The target is a DUF306 domain-containing protein from Yersiniaceae.

Target sequence: MKKVFILIFGAVITMSSYASNEYYCKTAIKTDRTIKSVAKDRAWLGIIKVTDYGNGFTVHFDGHYNMQDFDSGKISPVGQKGHMNIKTESDSSITEYFKYDSTYRLFNYVNNKKRFDLNLYACESKDGTLIKKL

Starting nanobody, numbered sequentially along the chain: QVQLAETGGGLVQPGGARTLSCAASESIASIFIMGWYRQAPGKPRELVAEIFIDGFTMYGDSLKGRFTISRDNAANTVNLQMNNLAPEDTALYYCNALEIRDKKLNEYWGQGTQVTVSS

In silico complex, binder last:
């Protein structure tokens, strides 16, 4: 369920769905941790959409950059301002998902080796609204 | 164009400590990633530490705990504290910065500062 309901605060988890907000992260930097050359390991991916559904988020690539979407699942508090989850993506792949204040971060591992990290900054809604804090 | 200048290198005895400093010619408050890399002769350049604009840090393998990166936006510097140095830490240490300006990813490197740990 992605729609906003008038009873959002009283909802007892319909698939853990709350009001969803779409943010456009204008600074998305991917670092390939398998590449030795520092000059070639980092890329700016342009604007990346994030759907933040309150207790988790989805990073959308829509097939661009040979990347599928990454969904955090339910994130839980870590430290003072962060939320995180570790999710199995496939039989050999896991991803650590982080939301800190107004940023999103992913660490992807394949066969227990770090493959890449993705850091998303400058995330704004379509109407200019800043990311809601949890 | 950001220019980076490293200081703090030199000769140090095994087990010793050293702080490297990287001064930037422009404000670092809006720079997304700054870091330290090192290169020993005949080896590829490798990650030592990175610090992100939100304060998140990453370290090269087996360096966490001995090395600490920090940024000082007021002093416009990024610092690397290195403890318990060993001959294997001998290298040319480079400061690096990554920013997006005018819709381009801009990467800047300093000239490097040599750290030599005597055997």

All structures and binding effects described here are computer predictions, not measurements.

## Variant 1: positions 32 and 54

What happens when the nanobody takes F32->K in CDR1 and D54->P in CDR2? Predicted affinity is far lower, and the starting design remains the current lead.

In that design, F32 rests against the target's T27, I29 and Y121, while D54 hydrogen bonds to target T103 and forms a salt bridge with target R105. Lysine brings a charge to a largely nonpolar patch, and proline cannot reproduce aspartate's polar interactions. Either could be costly, but the variant cannot be placed reliably on the target and the two effects cannot be separated.

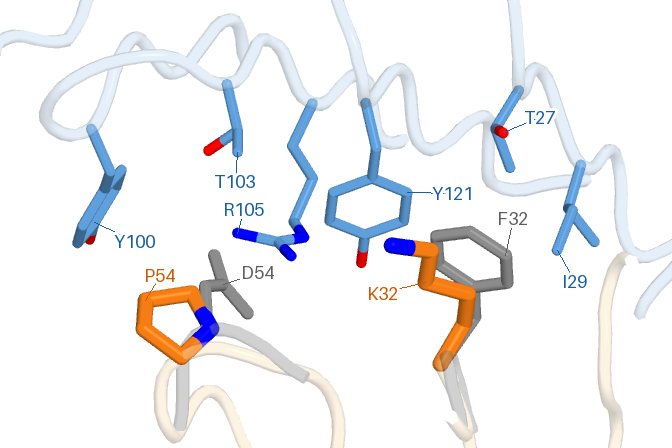
F32->K and D54->P laid onto the earlier design's pose, with old side chains in gray, new ones in orange and target residues, including I29, T103, R105 and Y121, in blue. Throughout, dashed lines are the polar contacts of just the one model drawn; the text counts only contacts that most of the models share.

## Variant 2: position 96

How does N96->W in CDR3 fare? It ranks worse than the current lead and is dropped.

The binder's N96 hydrogen bonds to R42 on a target strand. Tryptophan is much bulkier and may not fit beside that arginine, although the modelled complex is too uncertain to show a clash.

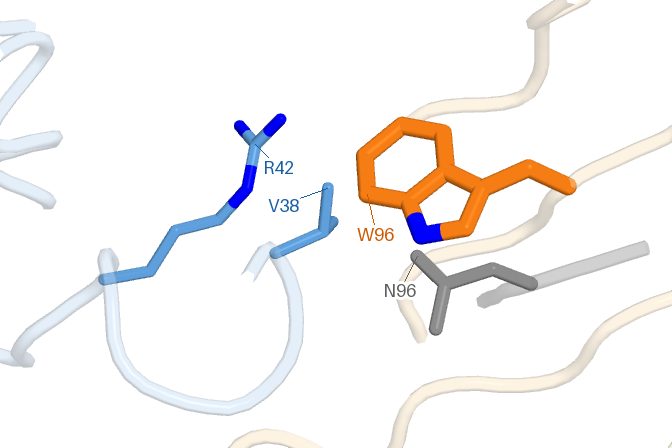
N96->W near target V38 and R42.

## Variant 3: positions 56 and 96

What about F56->Q in CDR2 together with N96->Q? The pair is predicted to be deleterious, so neither is kept.

The binder's F56 lies against target R105 and F107, partners well suited to an aromatic ring. Glutamine gives up that ring, while at position 96 it keeps the amide but lengthens the side chain facing target R42. No dependable binding arrangement emerges, and either substitution could be responsible.

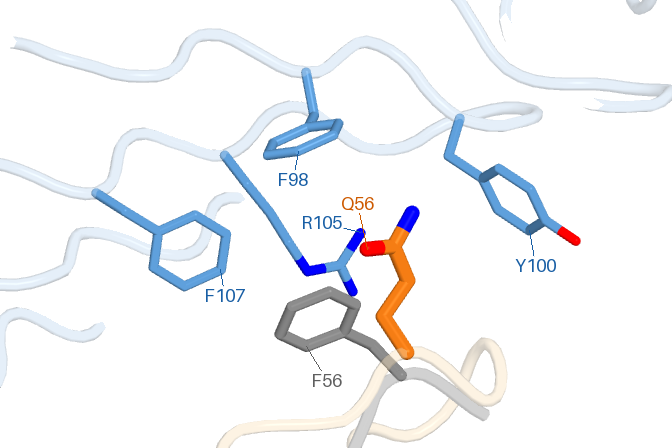
F56->Q with target F98, Y100, R105 and F107.

## Variant 4: position 53

Does I53->L in CDR2 make a difference? It is predicted to be neutral, and the lead keeps its isoleucine.

The binder's I53 sits against target Y121, which leucine only grazes. Since the looser contact has no clear cost, a close fit here probably contributes little.

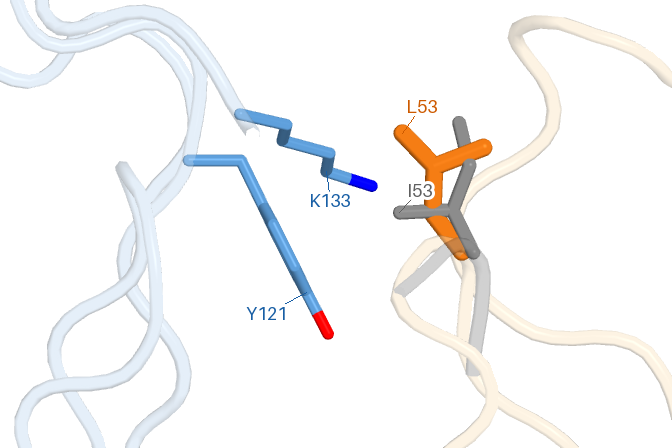
I53->L with target Y121 and K133.

## Variant 5: positions 56 and 104

Where do F56->A and the CDR3 substitution K104->P leave the design? It ranks far worse, and both are discarded.

Alanine removes the ring that covers target R105 and F107. The binder's K104 only brushes target W44, but proline could reshape CDR3 by restricting its backbone. The variant has no trustworthy placement. As in variant 3, the result fits a need for F56 without isolating it.

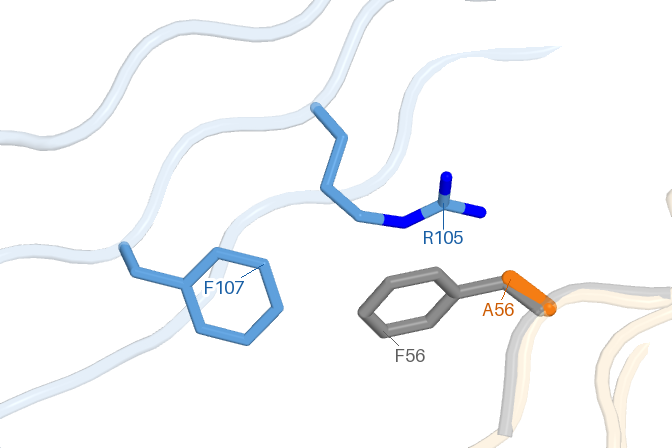
F56->A laid onto the earlier design's pose, beside target R105 and F107.

## Variant 6: position 32

What does F32->P do on its own? Predicted affinity is higher, and this variant becomes the current lead.

Proline touches the same target residues as phenylalanine: T27, I29 and Y121. Elsewhere, the binder's I100 gains contact with target I29. A compact nonpolar ring appears to be enough for this patch, and proline may also steady CDR1, though the contacts alone say little about why it helps.

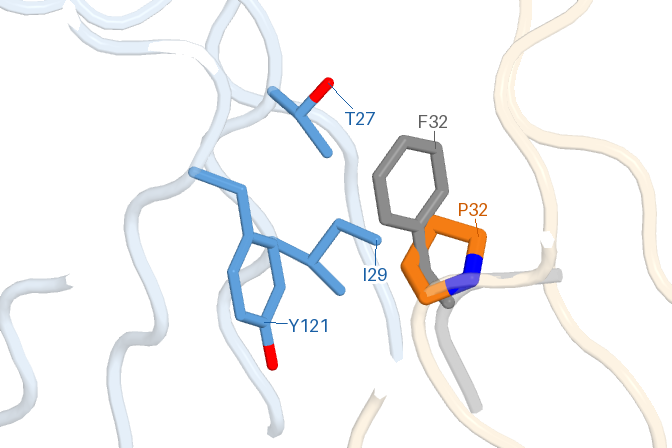
F32->P with target T27, I29 and Y121.

## Variant 7: positions 54 and 98

How does the lead respond to D54->Y plus L98->K in CDR3? The combination is predicted to be strongly deleterious and is set aside.

The binder's D54 nestles against target Y100 and T103, bonding to T103 and pairing with R105. Tyrosine removes its negative charge. L98 lies along target R42, where lysine would put one positive charge beside another. Both are plausible liabilities, but with no reliable structure for the complex, neither can be singled out.

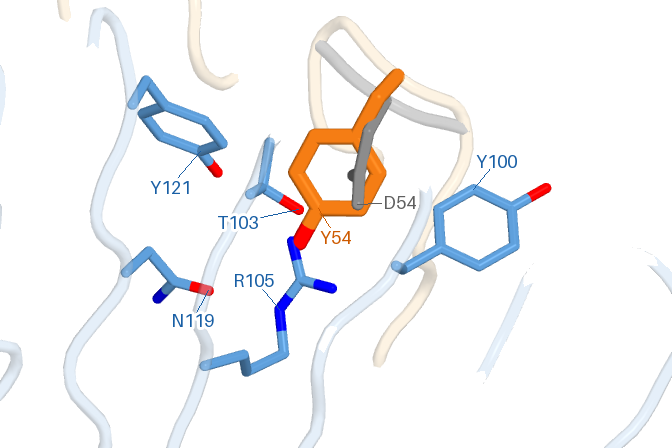
D54->Y laid onto the earlier design's pose, among target Y100, T103, R105, N119 and Y121.

## Variant 8: positions 52 and 56

What follows from enlarging two CDR2 rings with F52->W and F56->W? The variant ranks worse, so both phenylalanines stay.

The binder's W52 keeps the contact F52 has with target N119 and adds Y121. W56 stays on target R105 but loses F107. Further away, binder Y37 and N96 lose their hydrogen bonds to target R42, and binder E50 loses its salt bridge with target R33. The larger rings may shift how the nanobody sits, though their separate roles are unknown.

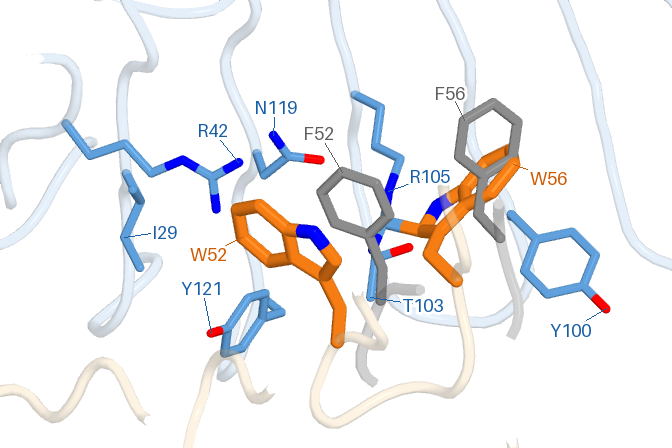
F52->W and F56->W with target residues including R42, R105, N119 and Y121.

## Variant 9: positions 53 and 107

What is the effect of I53->V combined with E107->Q in CDR3? Predicted affinity is about the same, and the lead is unchanged.

Valine preserves the contact with target Y121. The binder's Q107 trades glutamate's salt bridge with target R42 for a hydrogen bond to the backbone of V38, in a target loop. Binder N96 also loses its bond to R42. Either these interactions with R42 matter little, or the new bond compensates.

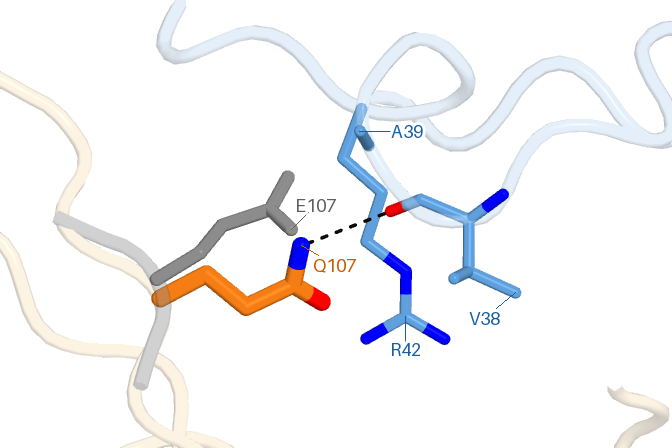
E107->Q with target V38, A39 and R42.

## Variant 10: position 107

And E107->D by itself? This substitution is predicted to be neutral and is not adopted here.

Aspartate is shorter than glutamate but still forms the salt bridge with target R42. With the charge pair intact, the difference in reach seems unimportant.

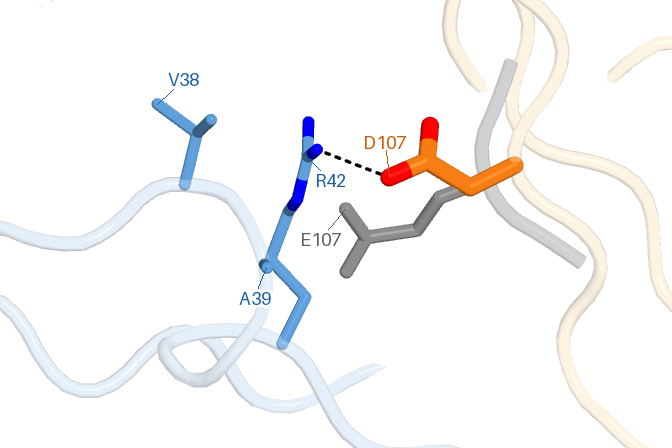
E107->D with target V38, A39 and R42.

## Variant 11: positions 98 and 107

What if L98->Y accompanies E107->D? The variant ranks far better and takes over as the current lead, carrying both substitutions.

Where leucine touches only target R42, the binder's Y98 also reaches A39. D107 now rests against A39 and makes no salt bridge with R42. Binder I33 gains contact with target R42, and D54 with target Y121. Meanwhile binder P32 leaves Y121, and Y37 and N96 lose their hydrogen bonds to R42.

Because E107->D alone is neutral on the same lead, tyrosine is the likely source of the gain, possibly with help from the shorter aspartate. An aromatic face suits arginine's flat, charged end, and this appears to outweigh the lost polar bonds.

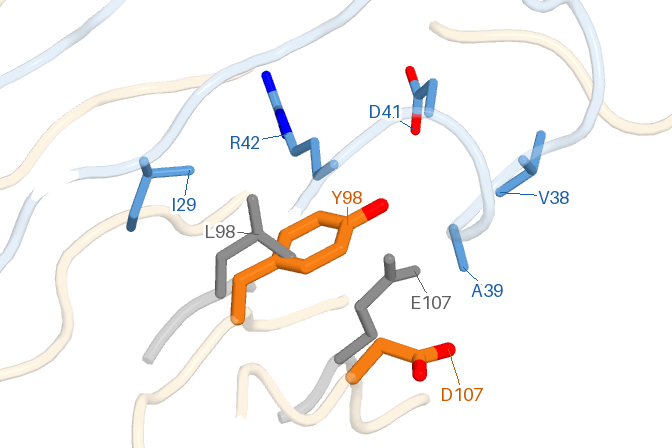
L98->Y and E107->D with target I29, V38, A39, D41 and R42.

## Variant 12: positions 52 and 99

How do F52->H and the CDR3 substitution E99->T compare with the lead? Together they are predicted to be beneficial, and both pass into a new lead.

The binder's F52 lies against target N119 and Y121. Histidine gives up N119 but both touches Y121 and hydrogen bonds to it, as a small polar ring can. Binder E50 loses its salt bridge with target R33, and M58 loses contact with target R33 and F107. Neither residue at position 99 touches the target consistently. The new hydrogen bond is an attractive explanation, but an indirect effect of threonine is also possible.

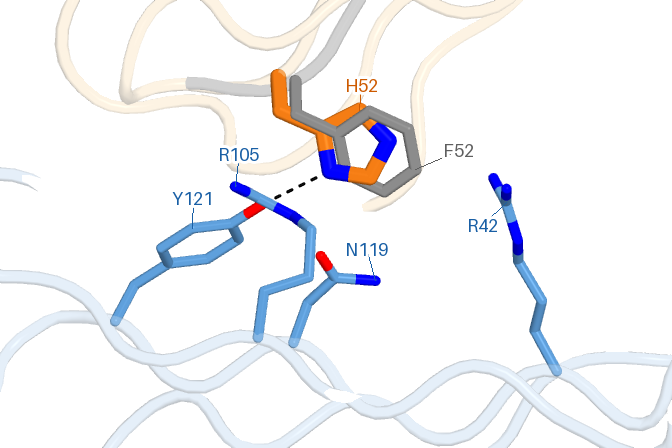
F52->H with target R42, R105, N119 and Y121.

## Variant 13: positions 32 and 99

What comes of restoring two starting residues with P32->F and T99->E? Predicted affinity is lower, so the lead retains P32 and T99.

Phenylalanine keeps the contacts with target T27 and I29 and adds Y121, but binder H52 and D54 no longer pack against that tyrosine. Position 99 still has no lasting contact. The large ring may compete with CDR2 for Y121, which would agree with variant 6, although E99 may share the responsibility.

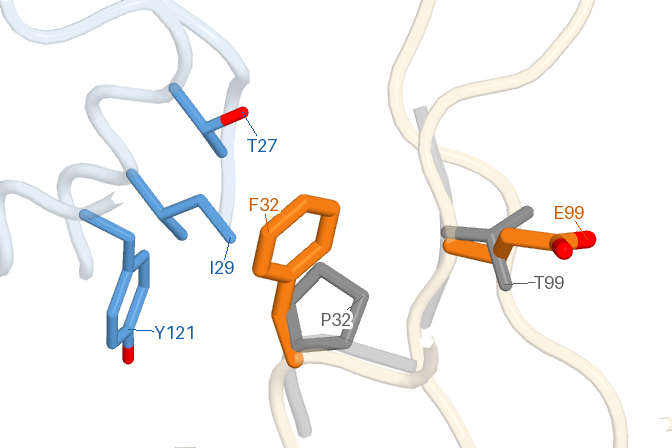
P32->F and T99->E with target T27, I29 and Y121.

## Variant 14: position 100

What does trimming CDR3 with I100->A do? It ranks worse, and isoleucine stays.

The binder's I100 spans target T27 and W44, whereas alanine reaches only W44. Binder M58 regains contact with target R33, evidently without making up the difference. This spot probably needs a nonpolar side chain large enough to bridge the two strand residues.

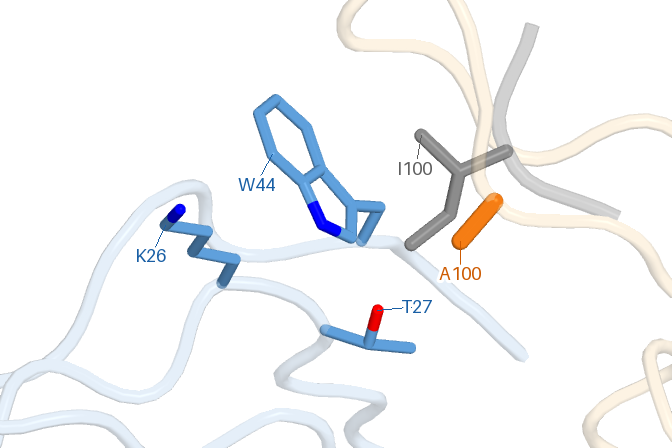
I100->A with target K26, T27 and W44.

## Variant 15: position 54

How does D54->Y fare without a second substitution? Predicted affinity is much lower, and the lead keeps D54.

Tyrosine still lies against target T103 and Y121, but the hydrogen bond to T103 and the salt bridge with R105 disappear. Binder E50 recovers its salt bridge with target R33, to little avail. Aspartate's compact, charged group thus appears central, consistent with variants 1 and 7, which also remove it.

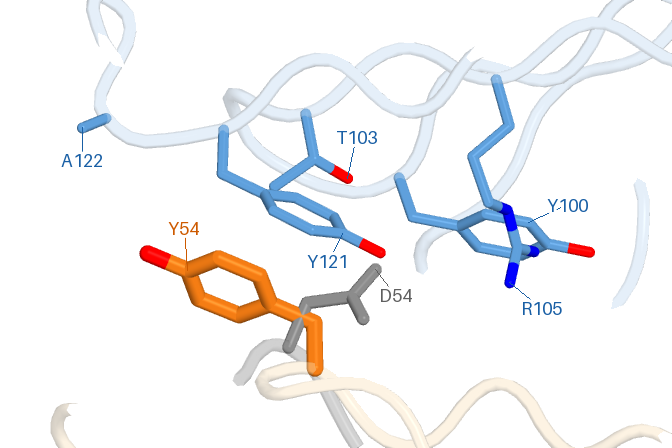
D54->Y with target Y100, T103, R105, Y121 and A122.

## The resulting design

The best design overall is variant 12, which carries F32->P, F52->H, L98->Y, E99->T and E107->D. It ranks far better than the start, and its interface is predicted with confidence.

Final nanobody sequence: QVQLAETGGGLVQPGGARTLSCAASESIASIPIMGWYRQAPGKPRELVAEIHIDGFTMYGDSLKGRFTISRDNAANTVNLQMNNLAPEDTALYYCNAYTIRDKKLNDYWGQGTQVTVSS

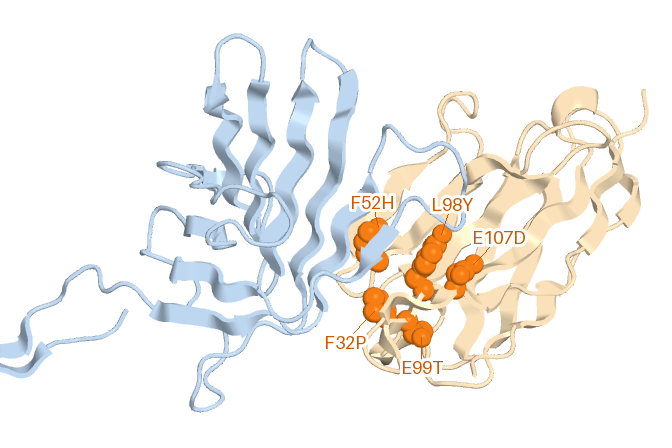
The whole final complex, with the target in pale blue, the binder in pale orange and side chains that differ from the start as orange spheres.

The predictions favor a binder that answers two target arginines in different ways. Target R105 and neighboring T103 want a small acidic side chain at binder position 54, with F56 alongside to cover R105 and F107. Target R42 is best served by tyrosine at binder position 98, which in the final model also hydrogen bonds to the backbone of target V38, while binder E50 supplies a salt bridge to R42.

Around these, the predictions favor proline at binder position 32 against target T27 and I29, and a sizeable nonpolar residue at 100 across target T27 and W44. Histidine at 52 facing target Y121 is favored in combination with T99. Binder positions 53 and 107 tolerate conservative changes.

The clearest things to avoid are replacing D54, shrinking I100 and putting tryptophan at 96. Lysine at 32 or 98, proline at 104, tryptophan at 52 and replacements for F56 are also suspect, though each appears only alongside another substitution.